Mutating a nanobody against a Clp protease subunit

The target is the ATP-dependent Clp protease proteolytic subunit from Planctomycetota: MCVSERRREPKPGISVGQSPAWHLPDSERNRTPWEIPLCGDLTDRQSDLIGRLIEVAPRSCGILYFDSCGGSVYTGLALATIIRTRGLRVTGLVVGECSSAALMPFAACRSRFVTVQSTLLFHPMRWQSETDVRLDEATEWARHFKTLEADLDGVLSRLFGIEPETLHKWTHPGRFVSGPELSDAGLATLIDPFEHSDLWQTVRSTCTRTP

The starting nanobody, numbered sequentially along its chain, is: QVQLQESGGGLVAAGGSLRLSCAASGNTILINRMGWYRQAPGKERELVASISYSGTTYYADSVKGRFTISRDNAKNTVYLAMASLKPEDTAVYYCAAALLQTTLEAMIKGTGNIYWGQGTQVTVSS

Predicted starting complex, target first:
């Protein structure tokens, strides 16, 4: 499980003899993949992560490292939308878990990796009501969220490239899916970082400038 | 980027057995699953068997119980043990590697990111 930030210390990662990728000429920026963690809860105010994805060059390639139990569905959708709208060629790697709302940006990745230890939770959309809801309000919210869930499940199915029936078996009523199971379904490439060597070169190669 | 080398084909009498092997080389960690297709004269290529890295198998109905697919991950090699062979099993057998996020359904349809071997002839005499 990914936990909230414990250390607030900024890192001067561009101090001695090295510039950040965004300072390089466009051709060199496109050859140096960025690396961004998607770690912790996806709150409605995940502006730091969204900001980092906007700061990288459009159509650039990079690696997203996932360790998130999810959160706001709209934050997940926003991240997936930004990845696709900016043409980001993202390689997603689940280093811990990738659950719930985090599935959206993971599915939006061009290449997807899971480990033998990865865990992903698929489940129906959740909604938290007010404490004092009239029956007619509850009825309209149920109608709305049913439609919204169907729409978002359709997007997720399209992003993963799978049949809606296959996705539905996992999302309803909900199911933990292991890295090997996700790979067996053809939705990600399975790696074993504790048995294999030289994984960096392989993972980076999926993020090259050309398809 | 991935190369496949098949071996083990040949002529065998009906009721006999044969074992195909396929060694993968190159960037093999990108392989999601490996399998065998076959194509008989005048017929479409069909997926015969596949196996994932974790060992999950698929078999076409026509070969269930007679064929066994297995995998040696250390050697990046897949094997197809064919028993109780029938003349209708006569075909060119192609090793295949499905890369990245290619689903089993895509493999069955022959679509997706699939690399093919050159094929090896299996002939079952009556």
């Amino acid at each position: 499980m990914c936990v909230s930030e414990r250390r607030r210390e900024p890192k001067p990662g561009i101090s001695v003899g090295q510039s950040p990728a965004w300072h390089l000429p466009d051709s060199e920026r496109n050859r140096t993949p960025w690396e961004i963690p998607l770690c912790g809860d996806l709150t409605d105010r995940q502006s730091d992560l969204i900001g980092r994805l906007i700061e990288v060059a459009p159509r650039s390639c990079g690696i997203l490292y996932f360790d998130s139990c999810g959160g706001s569905v709209y934050t997940g959708l926003a991240l997936a939308t930004i990845i696709r709208t900016r043409g980001l060629r993202v390689t997603g790697l689940v280093v811990g878990e990738c659950s719930s709302a985090a599935l959206m940006p993971f599915a939006a990745c061009r290449s997807r990796f899971v480990t033998v230890q990865s865990t992903l939770l698929f489940h129906p959309m959740r909604w938290q009501s007010e404490t004092d809801v009239r029956l007619d309000e509850a009825t309209e919210w149920a109608r709305h969220f049913k439609t919204l869930e169907a729409d978002l499940d359709g997007v997720l199915s399209r992003l993963f490239g799978i049949e809606p029936e296959t996705l539905h078996k996992w999302t309803h009523p909900g199911r933990f899916v292991s890295g090997p199971e996700l790979s067996d379904a053809g939705l990600a490439t399975l790696i074993d970082p504790f048995e294999h060597s030289d994984l960096w070169q392989t993972v980076r190669s999926t993020c090259t400038r050309t398809p | 980027q991935v190369q496949l080398q098949e071996s083990g084909g040949g002529l065998v009498a009906a009721g006999g057995s044969l074992r195909l092997s396929c060694a993968a080389s190159g960037n093999t960690i990108l392989i999601n699953r490996m399998g065998w297709y076959r194509q008989a004269p005048g017929k479409e290529r069909e997926l015969v068997a596949s196996i994932s890295y974790s060992g999950t198998t698929y078999y076409a109905d026509s070969v269930k119980g007679r064929f066994t697919i297995s995998r040696d991950n250390a050697k990046n090699t897949v094997y197809l043990a064919m028993a109780s062979l029938k003349p209708e099993d006569t075909a060119v057998y192609y090793c295949a590697a499905a890369l990245l996020q290619t689903t089993l359904e895509a493999m069955i349809k022959g679509t997706g990111n699939i690399y093919w071997g050159q094929g090896t002839q299996v002939t079952v005499s009556s």

All structures and changes in binding here are predicted rather than measured.

The first mutant is L30I, in CDR1, where the nanobody's Leu30 rests against the target's Phe113 and Thr202. The mutation is expected to weaken the complex, so the starting design remains the parent. The pose shifts: Ile30 lies against the target's Leu190, Ile191 and Asp192, with a backbone hydrogen bond to Leu190, while the neighbouring Ile29 leaves His196, Leu199 and Thr202. The new contacts apparently do not repay the hydrophobic packing given up.

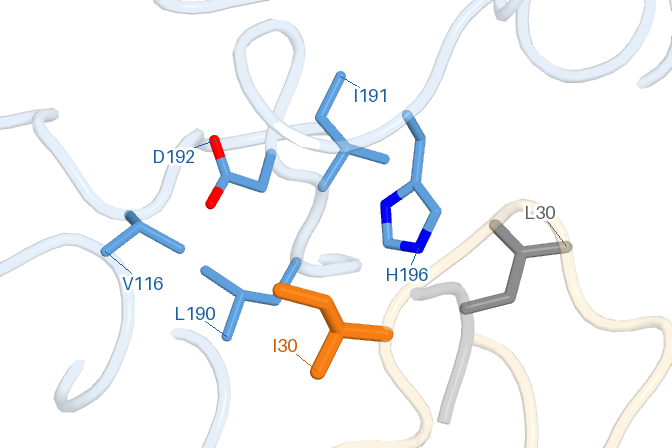
L30I near target Leu190, Ile191 and Asp192, with the old binder laid onto the new pose; in close-ups the old side chain is gray, the new one orange and target residues blue. The close-ups each come from a single predicted structure, whose polar contacts are dashed; the description keeps to bonds found in a majority of the models.

L100I alters a CDR3 leucine whose backbone hydrogen-bonds to Thr189, in a target strand. The modelled interaction loses a great deal of strength against the parent, and no reliable pose emerges. Isoleucine branches right beside the main chain, which may disturb the geometry of that bond.

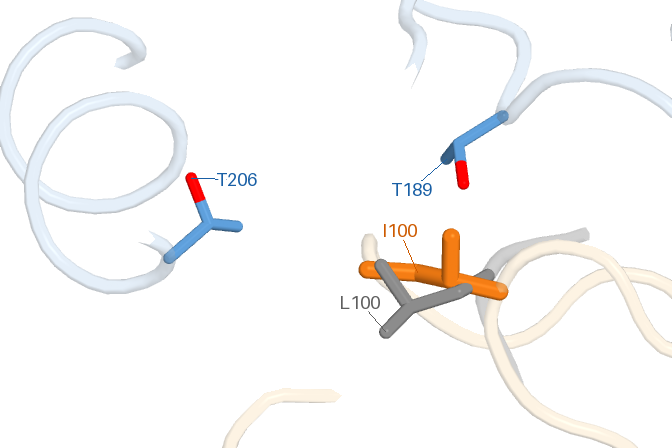
L100I with target Thr189 and Thr206.

L30G/R33K/E105I changes Leu30 together with CDR1's Arg33, which hydrogen-bonds to the backbone of target Asp184, and CDR3's Glu105, which has no steady contact. Predicted binding drops sharply, and the nanobody cannot be placed with confidence. Glycine removes the packing side chain and lysine lacks arginine's guanidinium, but the loss cannot be assigned to any one mutation.

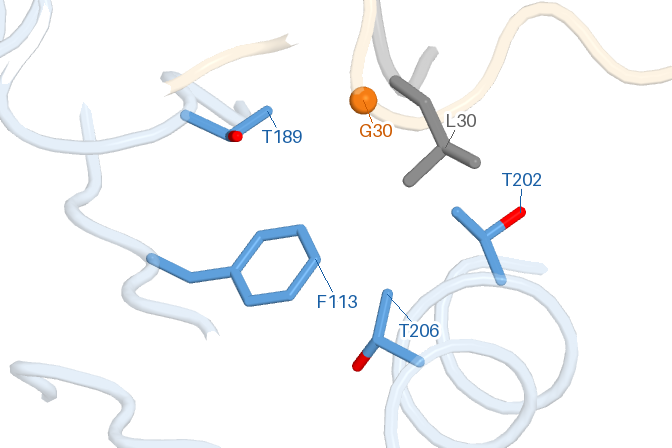
L30G, laid onto the parent's pose, with target Phe113, Thr189 and Thr202.

T56K/L100K/T102H replaces CDR2's Thr56, a hydrogen-bond partner of the target's Asp184, along with Leu100 and Thr102, which only grazes target Gly186. With these mutations, binding would probably be badly compromised. There is no dependable pose to inspect. Leu100 has already proved sensitive, making its lysine a suspect, though not a proven one.

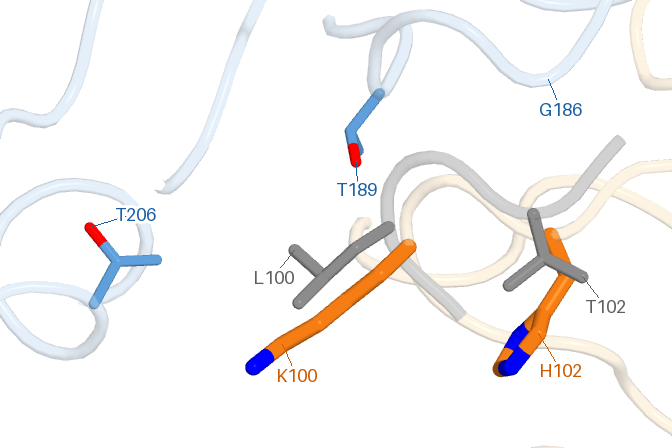
L100K and T102H with target Gly186, Thr189 and Thr206.

T103A trims a CDR3 threonine that sits against the target's Gly186. In the model this mutant engages the target far less strongly than the parent and finds no convincing pose. So modest a contact hardly explains the loss; the threonine may also help shape the loop.

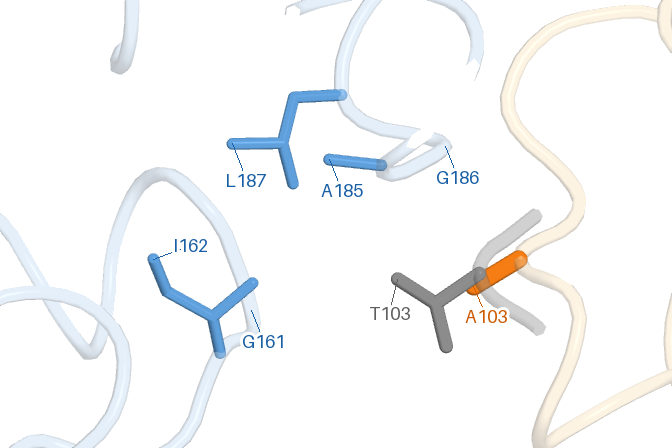
T103A with target Ala185, Gly186 and Leu187.

T102D puts a carboxylate on the neighbouring position, where threonine just brushes the same Gly186. It is expected to weaken the complex severely, and the pose becomes uncertain. One plausible reason is that a short, charged side chain is costly to bring near target backbone with nothing to balance it.

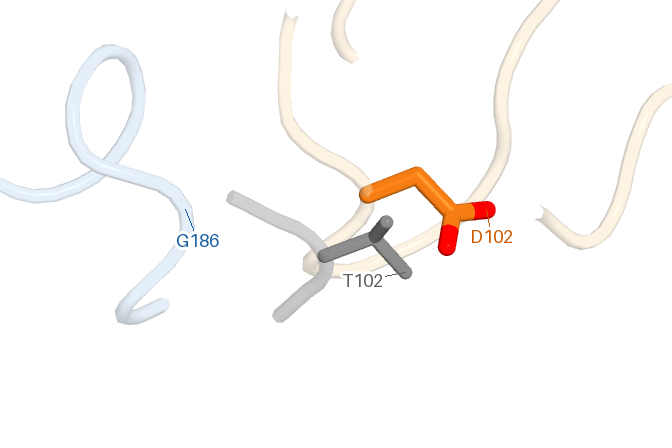
T102D beside target Gly186.

N27R/L30F/L100F changes CDR1's Asn27, in slight contact with the target's Thr202 and Ser205, and the two leucines, one on Phe113 and Thr202, the other bonded to Thr189. The predicted interaction is much weaker than the parent's, with no trustworthy pose. The aromatic rings may be too bulky, but neither is tested apart from the other or from the arginine.

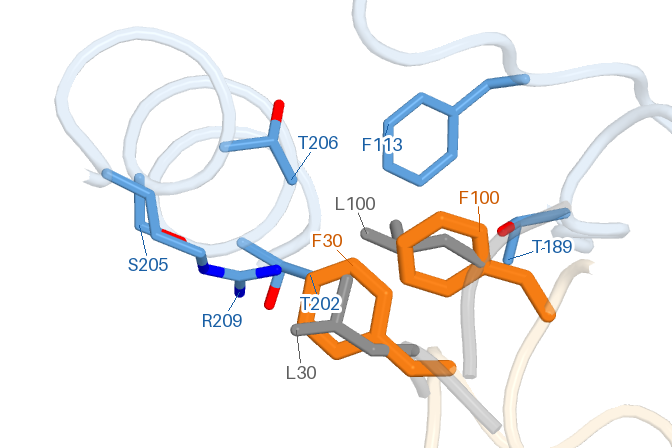
L30F and L100F with target Phe113, Thr189, Thr202 and Thr206.

N32D/S52L/S54A alters a set of polar contacts. CDR1's Asn32 hydrogen-bonds to the target's Ser183 and to the backbone of Ser183 and Ala188, while CDR2's Ser52 and Ser54 hydrogen-bond to Asp184. Computed binding falls steeply, and no pose is well defined. All these side chains lose their hydrogen-bond donors, and a new negative charge arrives near Asp184; any of this could contribute.

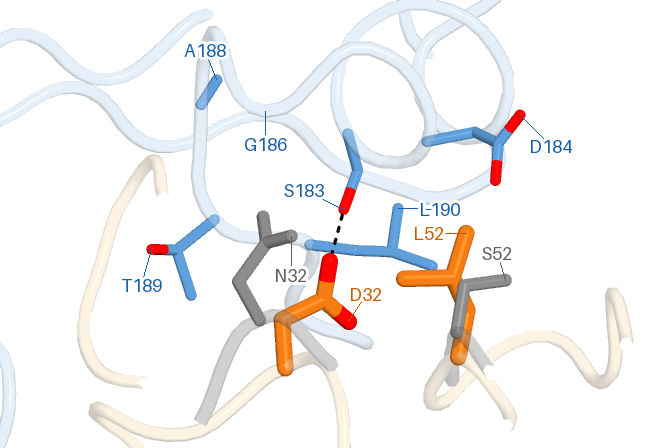
N32D and S52L with target Ser183, Asp184 and Ala188.

T56K now appears alone, replacing the threonine that hydrogen-bonds to the target's Asp184. Binding would probably be about the same, and the parent is retained. Lys56 lies against Asp184 without the hydrogen bond, while the nanobody's Gln101 gains contact with Ser111 and a hydrogen bond to the Arg112 backbone. The threonine hydroxyl thus seems dispensable, and the earlier loss with T56K/L100K/T102H more likely involves its CDR3 mutations.

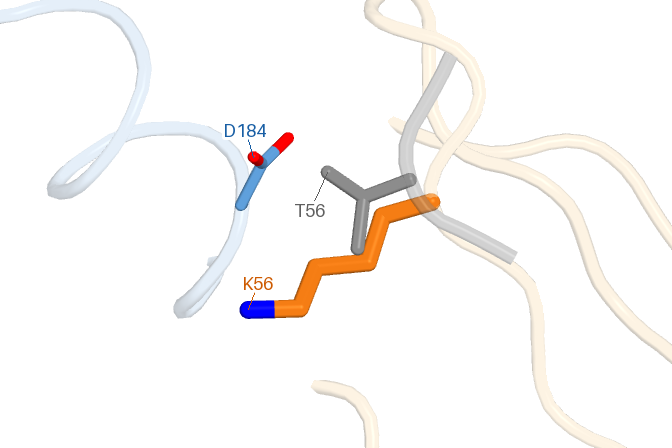
T56K beside target Asp184.

N32K replaces the asparagine that bridges the target's Ser183 and Ala188. The mutant is predicted to engage the target much less strongly than the parent, without a credible pose. Since neither lysine here nor aspartate in the earlier combination is tolerated, the position probably needs a short, neutral amide that fits the target backbone.

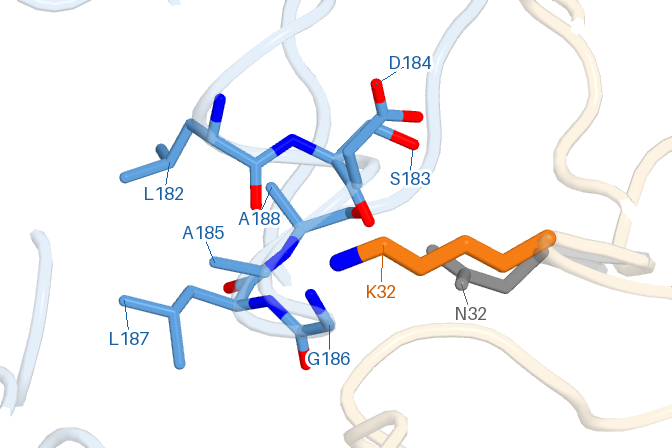
N32K, laid onto the parent's pose, with target Ser183, Asp184 and Ala188.

S52T adds a methyl group to a CDR2 serine that hydrogen-bonds to the target's Asp184. This is expected to strengthen the complex, and the mutant becomes the parent. Thr52 keeps the hydrogen bond and also packs against Asp184. The likely benefit is a snugger fit that preserves the hydroxyl, which leucine had removed.

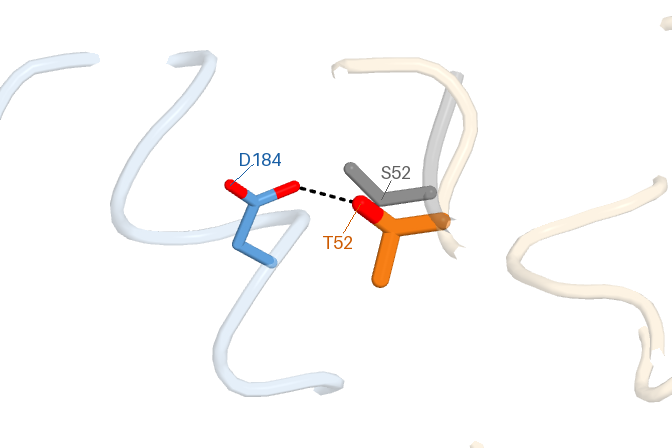
S52T beside target Asp184.

T102M comes next; in the new parent, Thr102 makes a backbone-to-backbone hydrogen bond with the target's Gly186. The modelled interaction gains strength, and the mutation is carried forward with S52T. Met102 keeps that bond, and Gln101 picks up Ser111 and the Arg112 backbone. Meanwhile Gln101 loses its packing on Ala188, Thr103 loses Gly186, and Asn32 keeps only its bonds to target backbone. A flexible, uncharged side chain may let CDR3 settle better than aspartate does. The contacts alone do not explain the gain, since T56K gave Gln101 the same additions without a predicted benefit.

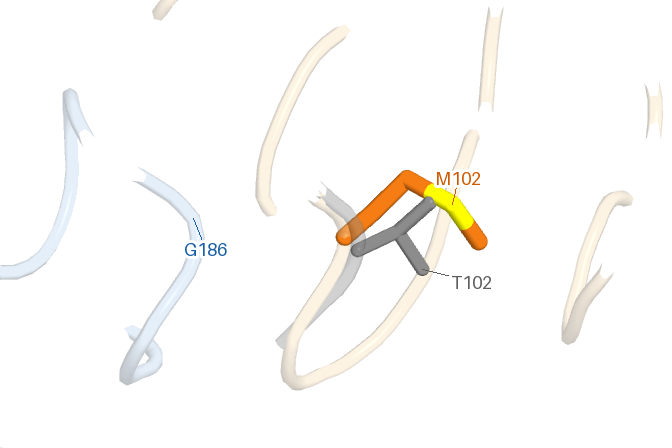
T102M beside target Gly186.

S54T adds a methyl to the other CDR2 serine bonded to the target's Asp184. Predicted binding holds steady, and the parent stays. Thr54 keeps the hydrogen bond but adds no packing, so the methyl seems merely tolerated here.

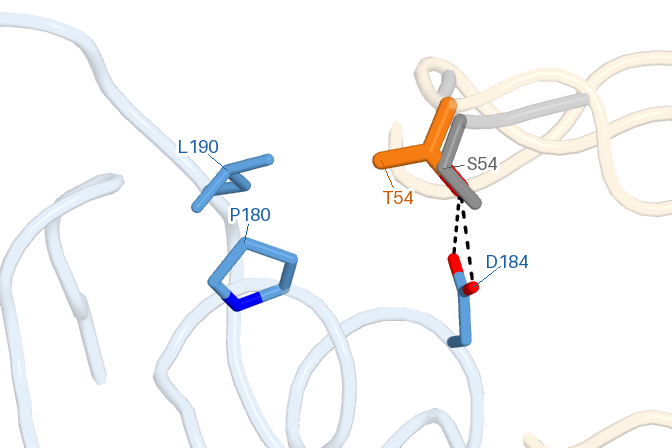
S54T with target Pro180, Asp184 and Leu190.

Q101L replaces a CDR3 glutamine that hydrogen-bonds to the backbone of the target's Arg110 and Arg112 and lies against Ser111, Arg112 and Leu187. Binding would probably be severely compromised. Leu101 still packs against Arg112 and Leu187 and adds Ala188, but the hydrogen bonds and the Ser111 contact are gone. Hydrophobic contact appears to be a poor substitute for an amide that satisfies this backbone.

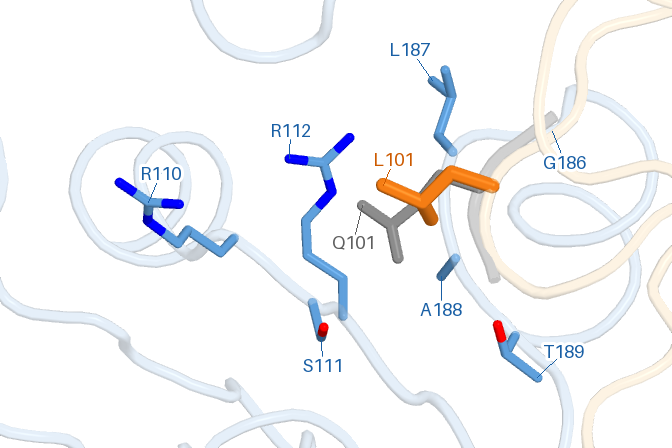
Q101L with target Arg110, Ser111, Arg112, Leu187 and Ala188.

S54T/T56K/A98G changes Ser54 and Thr56, both hydrogen-bonded to the target's Asp184, and CDR3's Ala98, which has no steady contact. In the model this mutant engages the target more strongly than the parent, and all three mutations are kept. Thr54 now both bonds to and packs against Asp184, Lys56 lies against it too, and Thr103 regains Gly186. Gly98 makes no steady contact either. S54T and T56K were each about neutral alone, the latter in an earlier parent, so they may cooperate, or glycine may let CDR3 adjust. These possibilities cannot be separated.

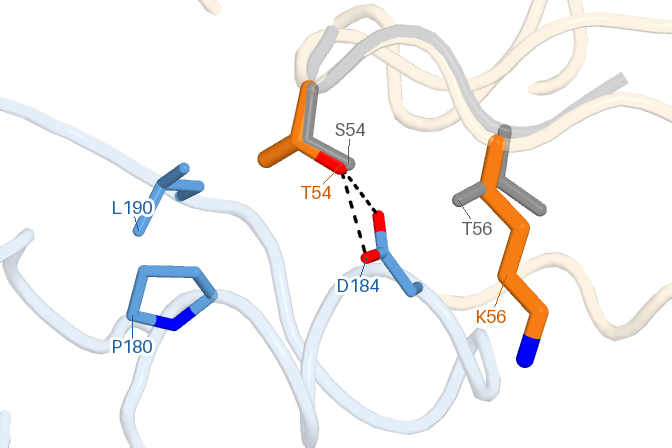
S54T and T56K with target Pro180, Asp184 and Leu190.

The best design overall is S52T/S54T/T56K/A98G/T102M, with a confidently modelled interface and predicted binding far better than the start.

Its sequence is: QVQLQESGGGLVAAGGSLRLSCAASGNTILINRMGWYRQAPGKERELVASITYTGKTYYADSVKGRFTISRDNAKNTVYLAMASLKPEDTAVYYCAAGLLQMTLEAMIKGTGNIYWGQGTQVTVSS

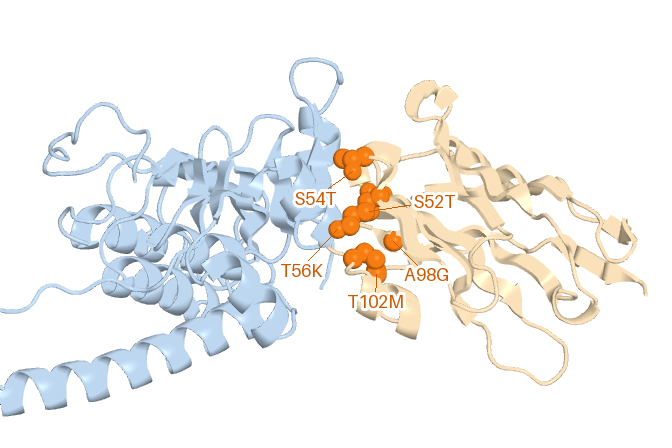
The whole final complex, with the target pale blue, the binder pale orange and side chains that differ from the start as orange spheres.

For this target, the predictions favor a binder that satisfies exposed backbone and fits closely around Asp184. On the nanobody, that means amides at Asn32, for the backbone of Ser183 and Ala188, and at Gln101, for that of Arg110 and Arg112, with Arg33 reaching the Asp184 backbone. Small hydroxyl side chains at 52 and 54 suit the Asp184 carboxylate, with threonine preferred at 52, while 56 accepts lysine. The binder's Ile29 and Leu30 cover the patch formed by Phe113, Leu199 and Thr202. In CDR3, the main chains of Leu100 and Met102 bond to the target's Thr189 and Gly186, with Thr103 alongside.

The predictions disfavor replacing either leucine, even with isoleucine, putting lysine at 32 or aspartate at 102, trimming Thr103 to alanine, and trading the Gln101 amide for a purely hydrophobic side chain.